An aspartate on a β-strand, two positions from a lysine, marks the site where a nanobody was modelled against a RusA family crossover junction endodeoxyribonuclease from Acidaminococcus fermentans. All structures and binding effects described here came from computation, not experiment.

Target, possibly a single domain: MAEREGDVYVFIIKGRPITKKNSSRWAGRGKLLPSASYKAYAQAALWQLKQQMRAQGLDPSGREPIPYAMAVTCHYWMPNRQSWPDLVGLLQATSDILQEAGIIQDDGLIVDYGNSHIEGISKENPKVDITIRTIPPGDPVYKINPKLKGVKE

Starting nanobody: QVQLQESGGGLVQAGGSLRLSCAASGSIGEILFRGWYRQAPGKQRELVAAITDSGNPVYANSVKGRFTISRDNAANTVYLQMNSLKPEDTAVYYCNVLLEDADGDLDAYWGQGTQVTVSS

Modelled complex:
């Protein structure tokens, strides 16, 4: 049992934490687009994460994302009190970015956000610190959560 | 160009303690992350402990309560205090630093590793 503990990964995204904007732009053909500010944040985040993936033994091309259930803890620092985001929006944005980067296979594998919260204000260094803890396939969560059916050992 | 110098490994009996050190020198920019990883024979490298620039430590579940990561920013040094050592802690321990250079690029640096052997 000691050999079956989950893995831990730490990532940092520098920059003002931002949600996907609630107001979307029409792209025609009935499609909605994420805001320009979200797109810029996500592109910068993906760039930052590729270097950190390499350092932690993950494929920076995203070909071998983490395929297990996991707990993801996010601690956010905002640069000021303006446009204060909802925590749920921040968590969704961060989870989508982790998936887009190929760090995790599917954000539906996140079963626990732990002690995630907005830590405070840092004018000079707004960021999110991200801790990922995988849950080994023997855990009871794999038996009861239908979104985890088909997760391989 | 950054160099990492690890020290403090060795042979110790179960229940004993060791303190690992990793000093960074050279053209050190903004340090985002300092971590200790380990790799036992036949196993994949795993994170043991990390501390980000916010100062909050993260530990693998297998070492919580026994290991403590700390840093000395003036000396650009990170430490791993390992107490209550067990034979399953036997591994090569690696220091890792992630830093941002002047161009905003992130660079990761690794030490050469130090052997920790815990006898029963």

Numbering runs sequentially along each chain, not by an antibody scheme. The site joined the target's strand residues, including V10, I12, K14, K127 and D129, to a helix bearing Q48, Q51, Q52 and A55. All swaps were in the binder, and each variant was built on and compared with the reference, the best design up to that point.

The first variant was E30R/V58A/A108N. In CDR1, E30 had formed a salt bridge with target K14; V58 in CDR2 had rested on target V10, and A108 in CDR3 had grazed target A55. The variant was predicted to be a stronger binder and became the reference. R30 lay against target N125, A58 made only glancing contact, and N108 packed on target A55, while framework Y37 reached target Q56. Closer contact with the helix may have outweighed placing a positive charge beside target K14.

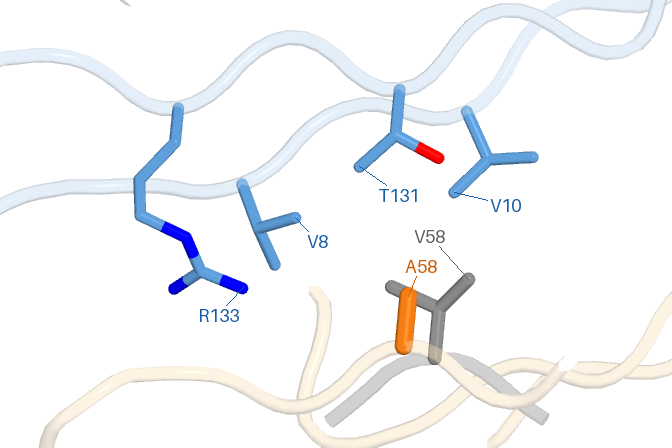
V58A near target V8, V10, T131 and R133, with the old side chain gray, the new one orange and target residues blue. These views use one predicted model apiece and draw its polar contacts as dashes; the discussion ignores those that don't recur across predictions.

T52I/L98V replaced a CDR2 threonine that touched target I12 and hydrogen-bonded to D129, and a CDR3 leucine lying on target Q52. Predicted binding deteriorated sharply. I52 packed on target V10, I12 and D129 without the hydrogen bond, and the shorter V98 held no steady contact. The added packing apparently did not repay those losses.

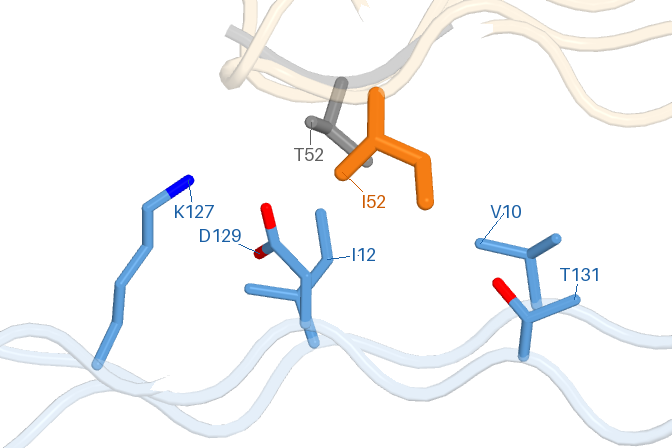
T52I with target V10, I12, K127, D129 and T131.

N56S/D107H altered peripheral positions: N56 in CDR2 had brushed target H75, W77 and E119, and D107 in CDR3 had brushed target Q51. The modelled interface became neither appreciably stronger nor weaker, and the reference was kept. S56 lost steady contact, while H107 made a backbone hydrogen bond to target Q51. Neither side chain seemed to contribute much.

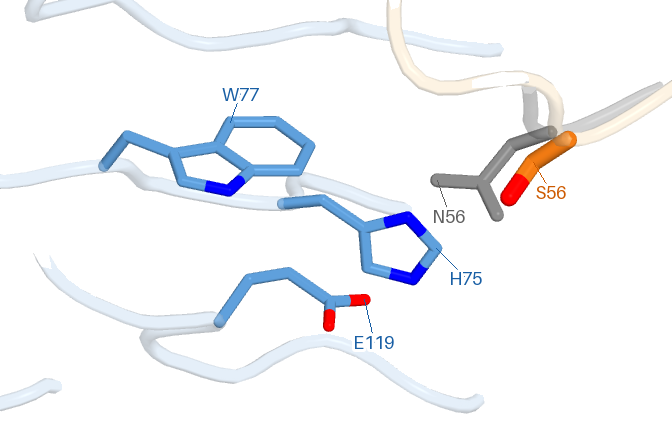
N56S beside target H75, W77 and E119.

In R30Y/D53L/N108D, the outgoing R30 and N108 had touched target N125 and A55, respectively. D53, in CDR2, had made a salt bridge with target K127 and a hydrogen bond to N125, despite lying near the like-charged D129. This variant was predicted to be a far weaker binder. No reliable pose emerged, so its contacts could not be read, although leucine could not have kept the salt bridge.

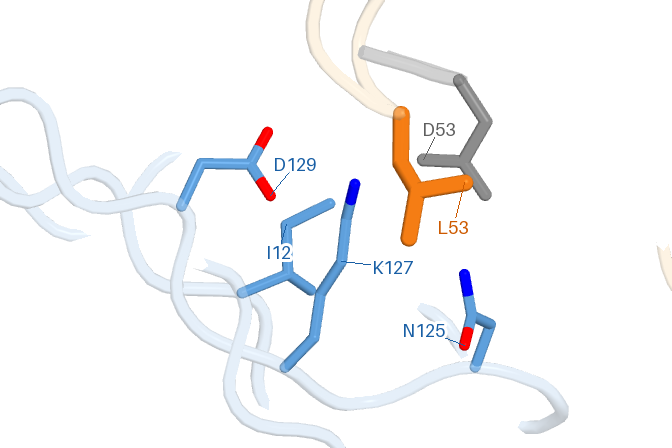
D53L, laid onto the earlier design's pose, with target I12, N125, K127 and D129.

F33Y/T52I/D107V changed the CDR1 phenylalanine on target V10, the threonine bonded to target D129 and the aspartate skimming target Q51. Computed binding declined. Y33 and V107 kept much the same contacts, but I52 again lacked the hydrogen bond, and binder D53 lost its salt bridge to target K127. Disruption of this polar cluster was a plausible cause.

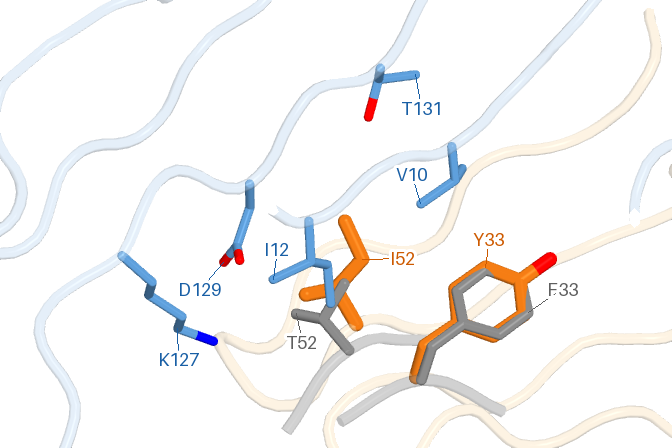
T52I and F33Y with target V10, I12, K127, D129 and T131.

L32E/L106P removed a CDR1 leucine lying against target K14 and a CDR3 leucine against target Q48. The predicted interface became much weaker. Yet E32 formed salt bridges with target K14 and K127 and a hydrogen bond to N125, and P106 touched target K14 and Q48. These contacts did not explain the result; the cost of stripping water from glutamate, or backbone strain from proline, may have contributed.

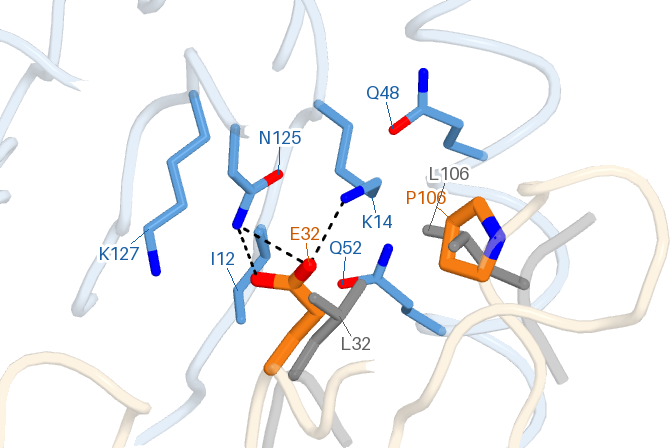
L32E and L106P among target I12, K14, Q48, Q52, N125 and K127.

A58P/D107H concerned an alanine in faint contact with target V8, V10 and T131, and the aspartate at the edge of target Q51. The variant was modelled as a stronger binder and became the reference. P58 settled on target T131, while H107 only grazed Q51. Binder L32 gained target I12 and binder D53 packed on target W77 and K127, although binder T52 lost its hydrogen bond. As D107H had appeared in a neutral variant, proline was the likelier contributor, perhaps by stiffening the end of CDR2.

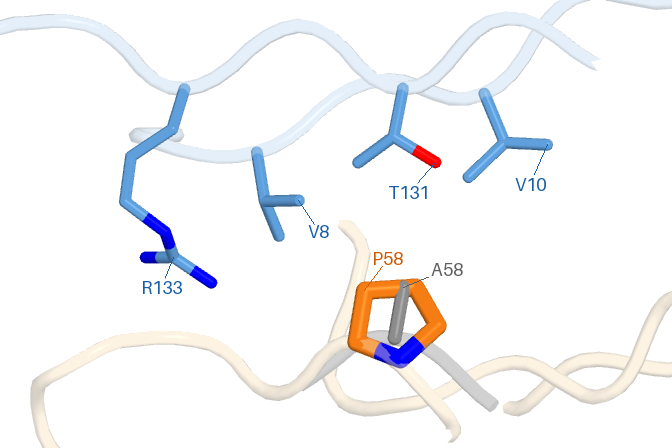
A58P with target V8, V10, T131 and R133.

R30Q/L32I/D53F exchanged the arginine on target N125, the leucine on target I12 and K14, and the aspartate paired with target K127. Predicted binding fell steeply. Q30 hydrogen-bonded to target N125, I32 kept the leucine's partners, and F53 packed on target I12, W77 and K127. The salt bridge was gone, as was the hydrogen bond from binder S54 to target D129, suggesting that nonpolar bulk at 53 was a poor substitute for them.

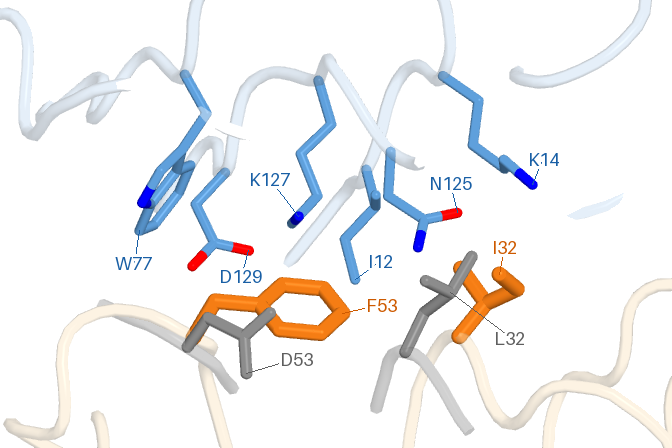
D53F and L32I with target I12, K14, W77, N125, K127 and D129.

Before R30N/S54Y/Y59Q, R30 had touched target N125, while in CDR2 S54 had hydrogen-bonded to target H75 and D129 and the Y59 backbone to target R133. The computed interface became weaker. N30 made only slight contact, and Q59 preserved the backbone bond. Y54 reached target H75, E119 and N115 but gave up the serine's bonds, which a small hydroxyl side chain was probably better placed to make.

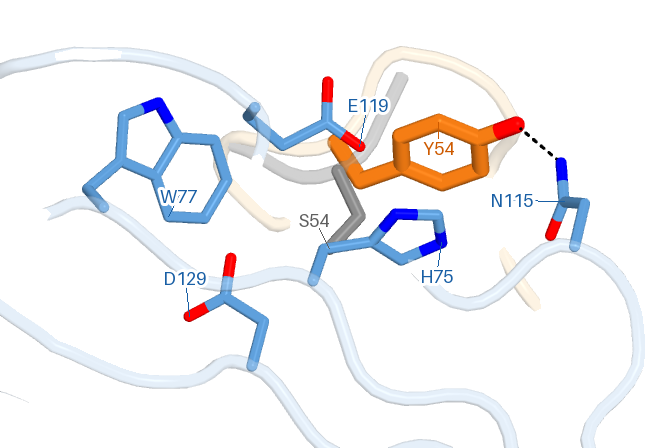
S54Y with target H75, W77, N115, E119 and D129.

L32F/D53E/N108D modified the leucine on target I12 and K14, the aspartate bridging to target K127, and the asparagine whose backbone bonded to target Q51. The variant was expected to be a much weaker binder. F32 touched target I12 and N125 but left K14, and D108 lay on target A55 without the Q51 bond. E53 kept the salt bridge but lost the backbone bond that D53 had made to target D129. Charge alone was evidently not enough to preserve the fit.

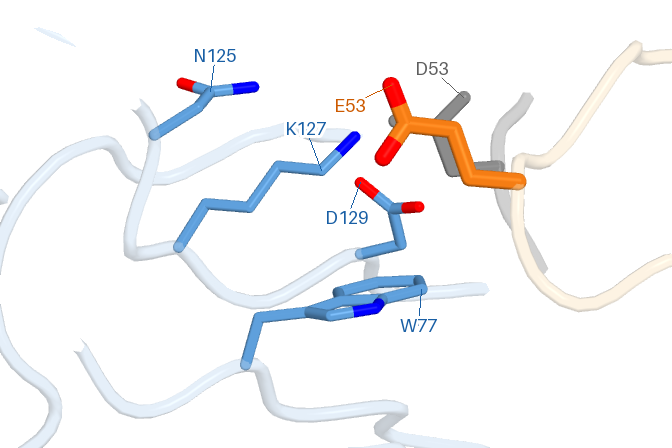
D53E with target W77, N125, K127 and D129.

D53N/S54A/Y59N affected the CDR2 residues linked to target K127, to H75 and D129, and to R133, respectively. Modelled binding deteriorated greatly, and no dependable pose was obtained. Removing the charge at 53 and the hydroxyl at 54 together may have left this loop without its polar anchors.

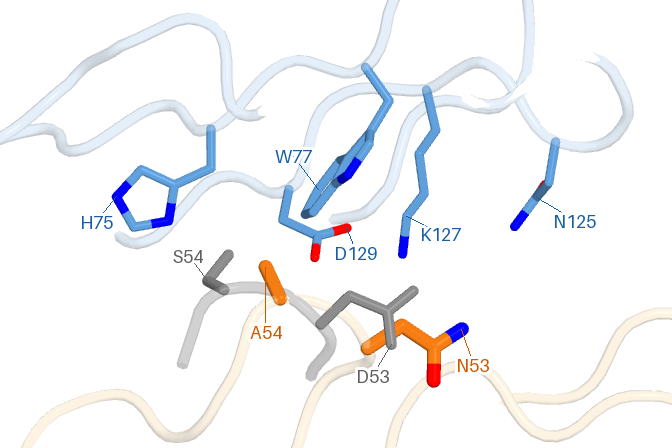
S54A and D53N with target H75, W77, N125, K127 and D129.

L32Y/F33I/T52F replaced the leucine on target I12 and K14, the phenylalanine on target V10, and a threonine that by now only skimmed target V10, I12 and D129. The predicted interface became stronger, and this variant became the reference. Y32 spanned target I12, K14, N125 and K127 and hydrogen-bonded to N125. I33 lay along target V10, F11 and I12, and F52 covered V10, I12 and D129. The swaps probably filled the strand surface more completely together, and unlike the earlier T52I, T52F had no hydrogen bond to forfeit.

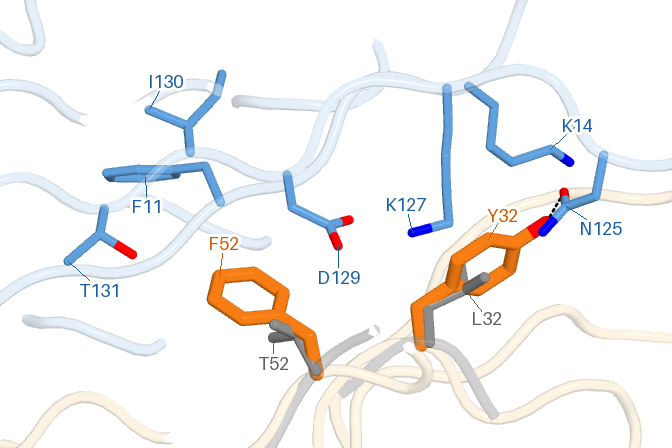
L32Y and T52F with target F11, K14, N125, K127, D129, I130 and T131.

R30L/N108I put aliphatic side chains where arginine had touched target N125 and asparagine had touched target Q51 and A55. The variant was predicted to be about as effective a binder, and the reference stood. L30 still met target N125, while I108 kept the backbone bond to target Q51 and added contact with Q52. Neither position appeared to need a polar side chain.

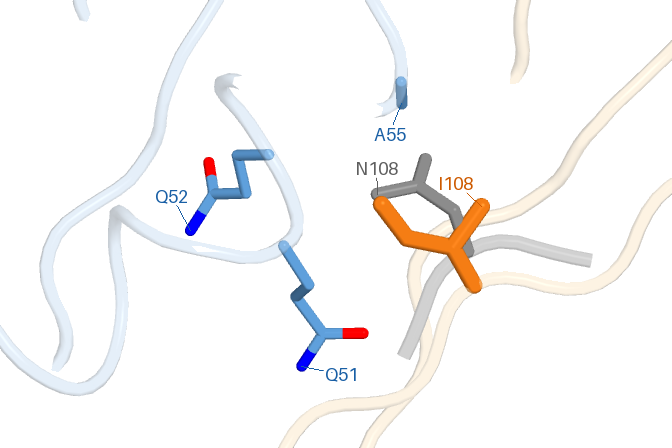
N108I against target Q51, Q52 and A55.

F52V/P58F/L98M changed the ring over target V10, I12 and D129, the proline on target T131 and the leucine on target Q52. Computed binding worsened markedly. V52 scarcely reached the ring's former partners, and binder L47 and A50 came away from target V10. F58 gained target V10 and M98 gained I12, but these apparently could not replace the lost central packing.

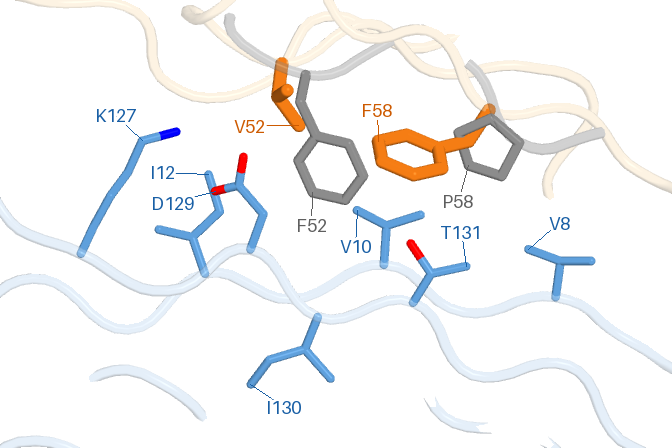
F52V and P58F with target V8, V10, I12, K127, D129, I130 and T131.

In Y59F/L106K, the tyrosine had bonded to target R133 through its backbone, and the leucine had touched target I12, K14 and Q48, with a backbone bond to Q51. The modelled interface became weaker. F59 retained its bond, whereas K106 kept only target I12, and binder G104 lost a backbone bond to target K14. A positive charge near that lysine was the likelier problem.

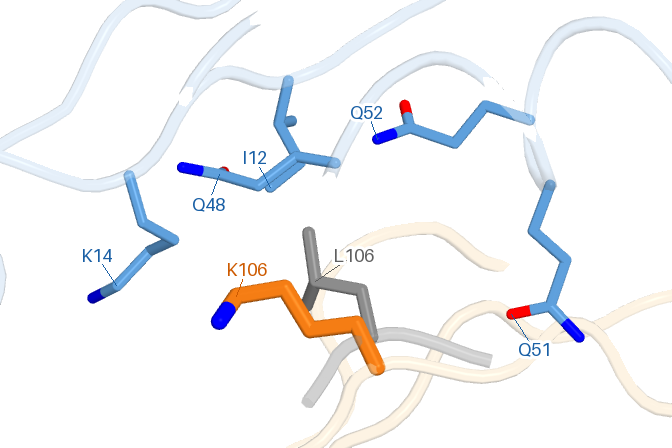
L106K with target I12, K14, Q48, Q51 and Q52.

R30Q/L98Y replaced the arginine on target N125 and the leucine on target Q52. The variant was predicted to be a weaker binder. Q30 hydrogen-bonded to target N125, and Y98 reached target I12 as well as Q52. However, binder F52 lost target I12, and binder Y32, though gaining a bond to target K14, stopped packing on N125 and K127. The larger ring at 98 may have displaced these residues.

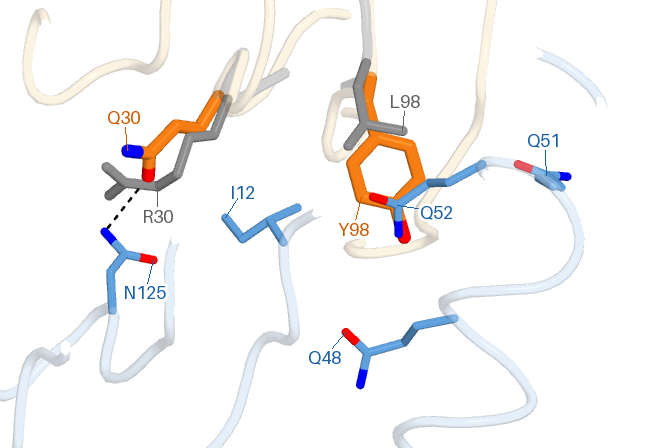
L98Y and R30Q with target I12, Q48, Q51, Q52 and N125.

The best design overall was the reference established by L32Y/F33I/T52F, which also carried E30R/V58P/D107H/A108N relative to the start. It was predicted to bind far better than the starting nanobody, with a confidently modelled interface.

Final nanobody: QVQLQESGGGLVQAGGSLRLSCAASGSIGRIYIRGWYRQAPGKQRELVAAIFDSGNPPYANSVKGRFTISRDNAANTVYLQMNSLKPEDTAVYYCNVLLEDADGDLHNYWGQGTQVTVSS

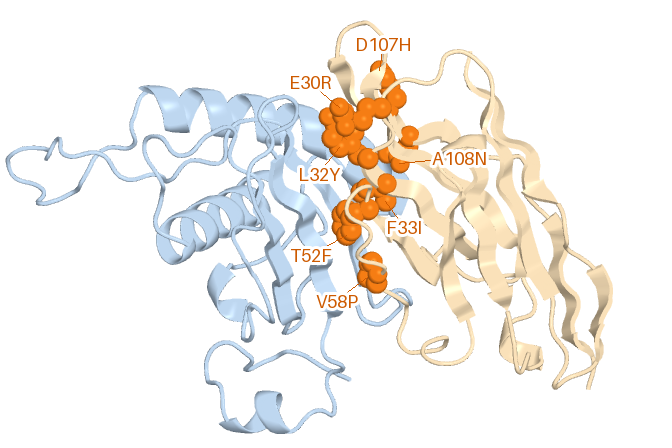
The final complex, with the target pale blue, the binder pale orange and side chains that differ from the start as orange spheres.

The predictions favored broad coverage of target V10 and I12, supplied by binder I33 and F52 with framework L47 alongside, and a tyrosine at 32 that could both pack near target K14 and K127 and bond to N125. At the polar edge they favored binder D53 opposite target K127 and the small hydroxyl of binder S54 at target D129, with binder P58 on target T131. Toward the helix they favored leucines at binder 98 and 106, while binder 30, 56, 107 and 108 tolerated some change.

Since swaps always came in groups, these preferences remained inferences. The predictions argued against replacing binder D53 or S54, even conservatively, against isoleucine or valine at 52, against resizing L98, and against proline or lysine at 106. Added salt bridges or packing did not ensure better predicted binding, particularly when existing contacts were lost in exchange.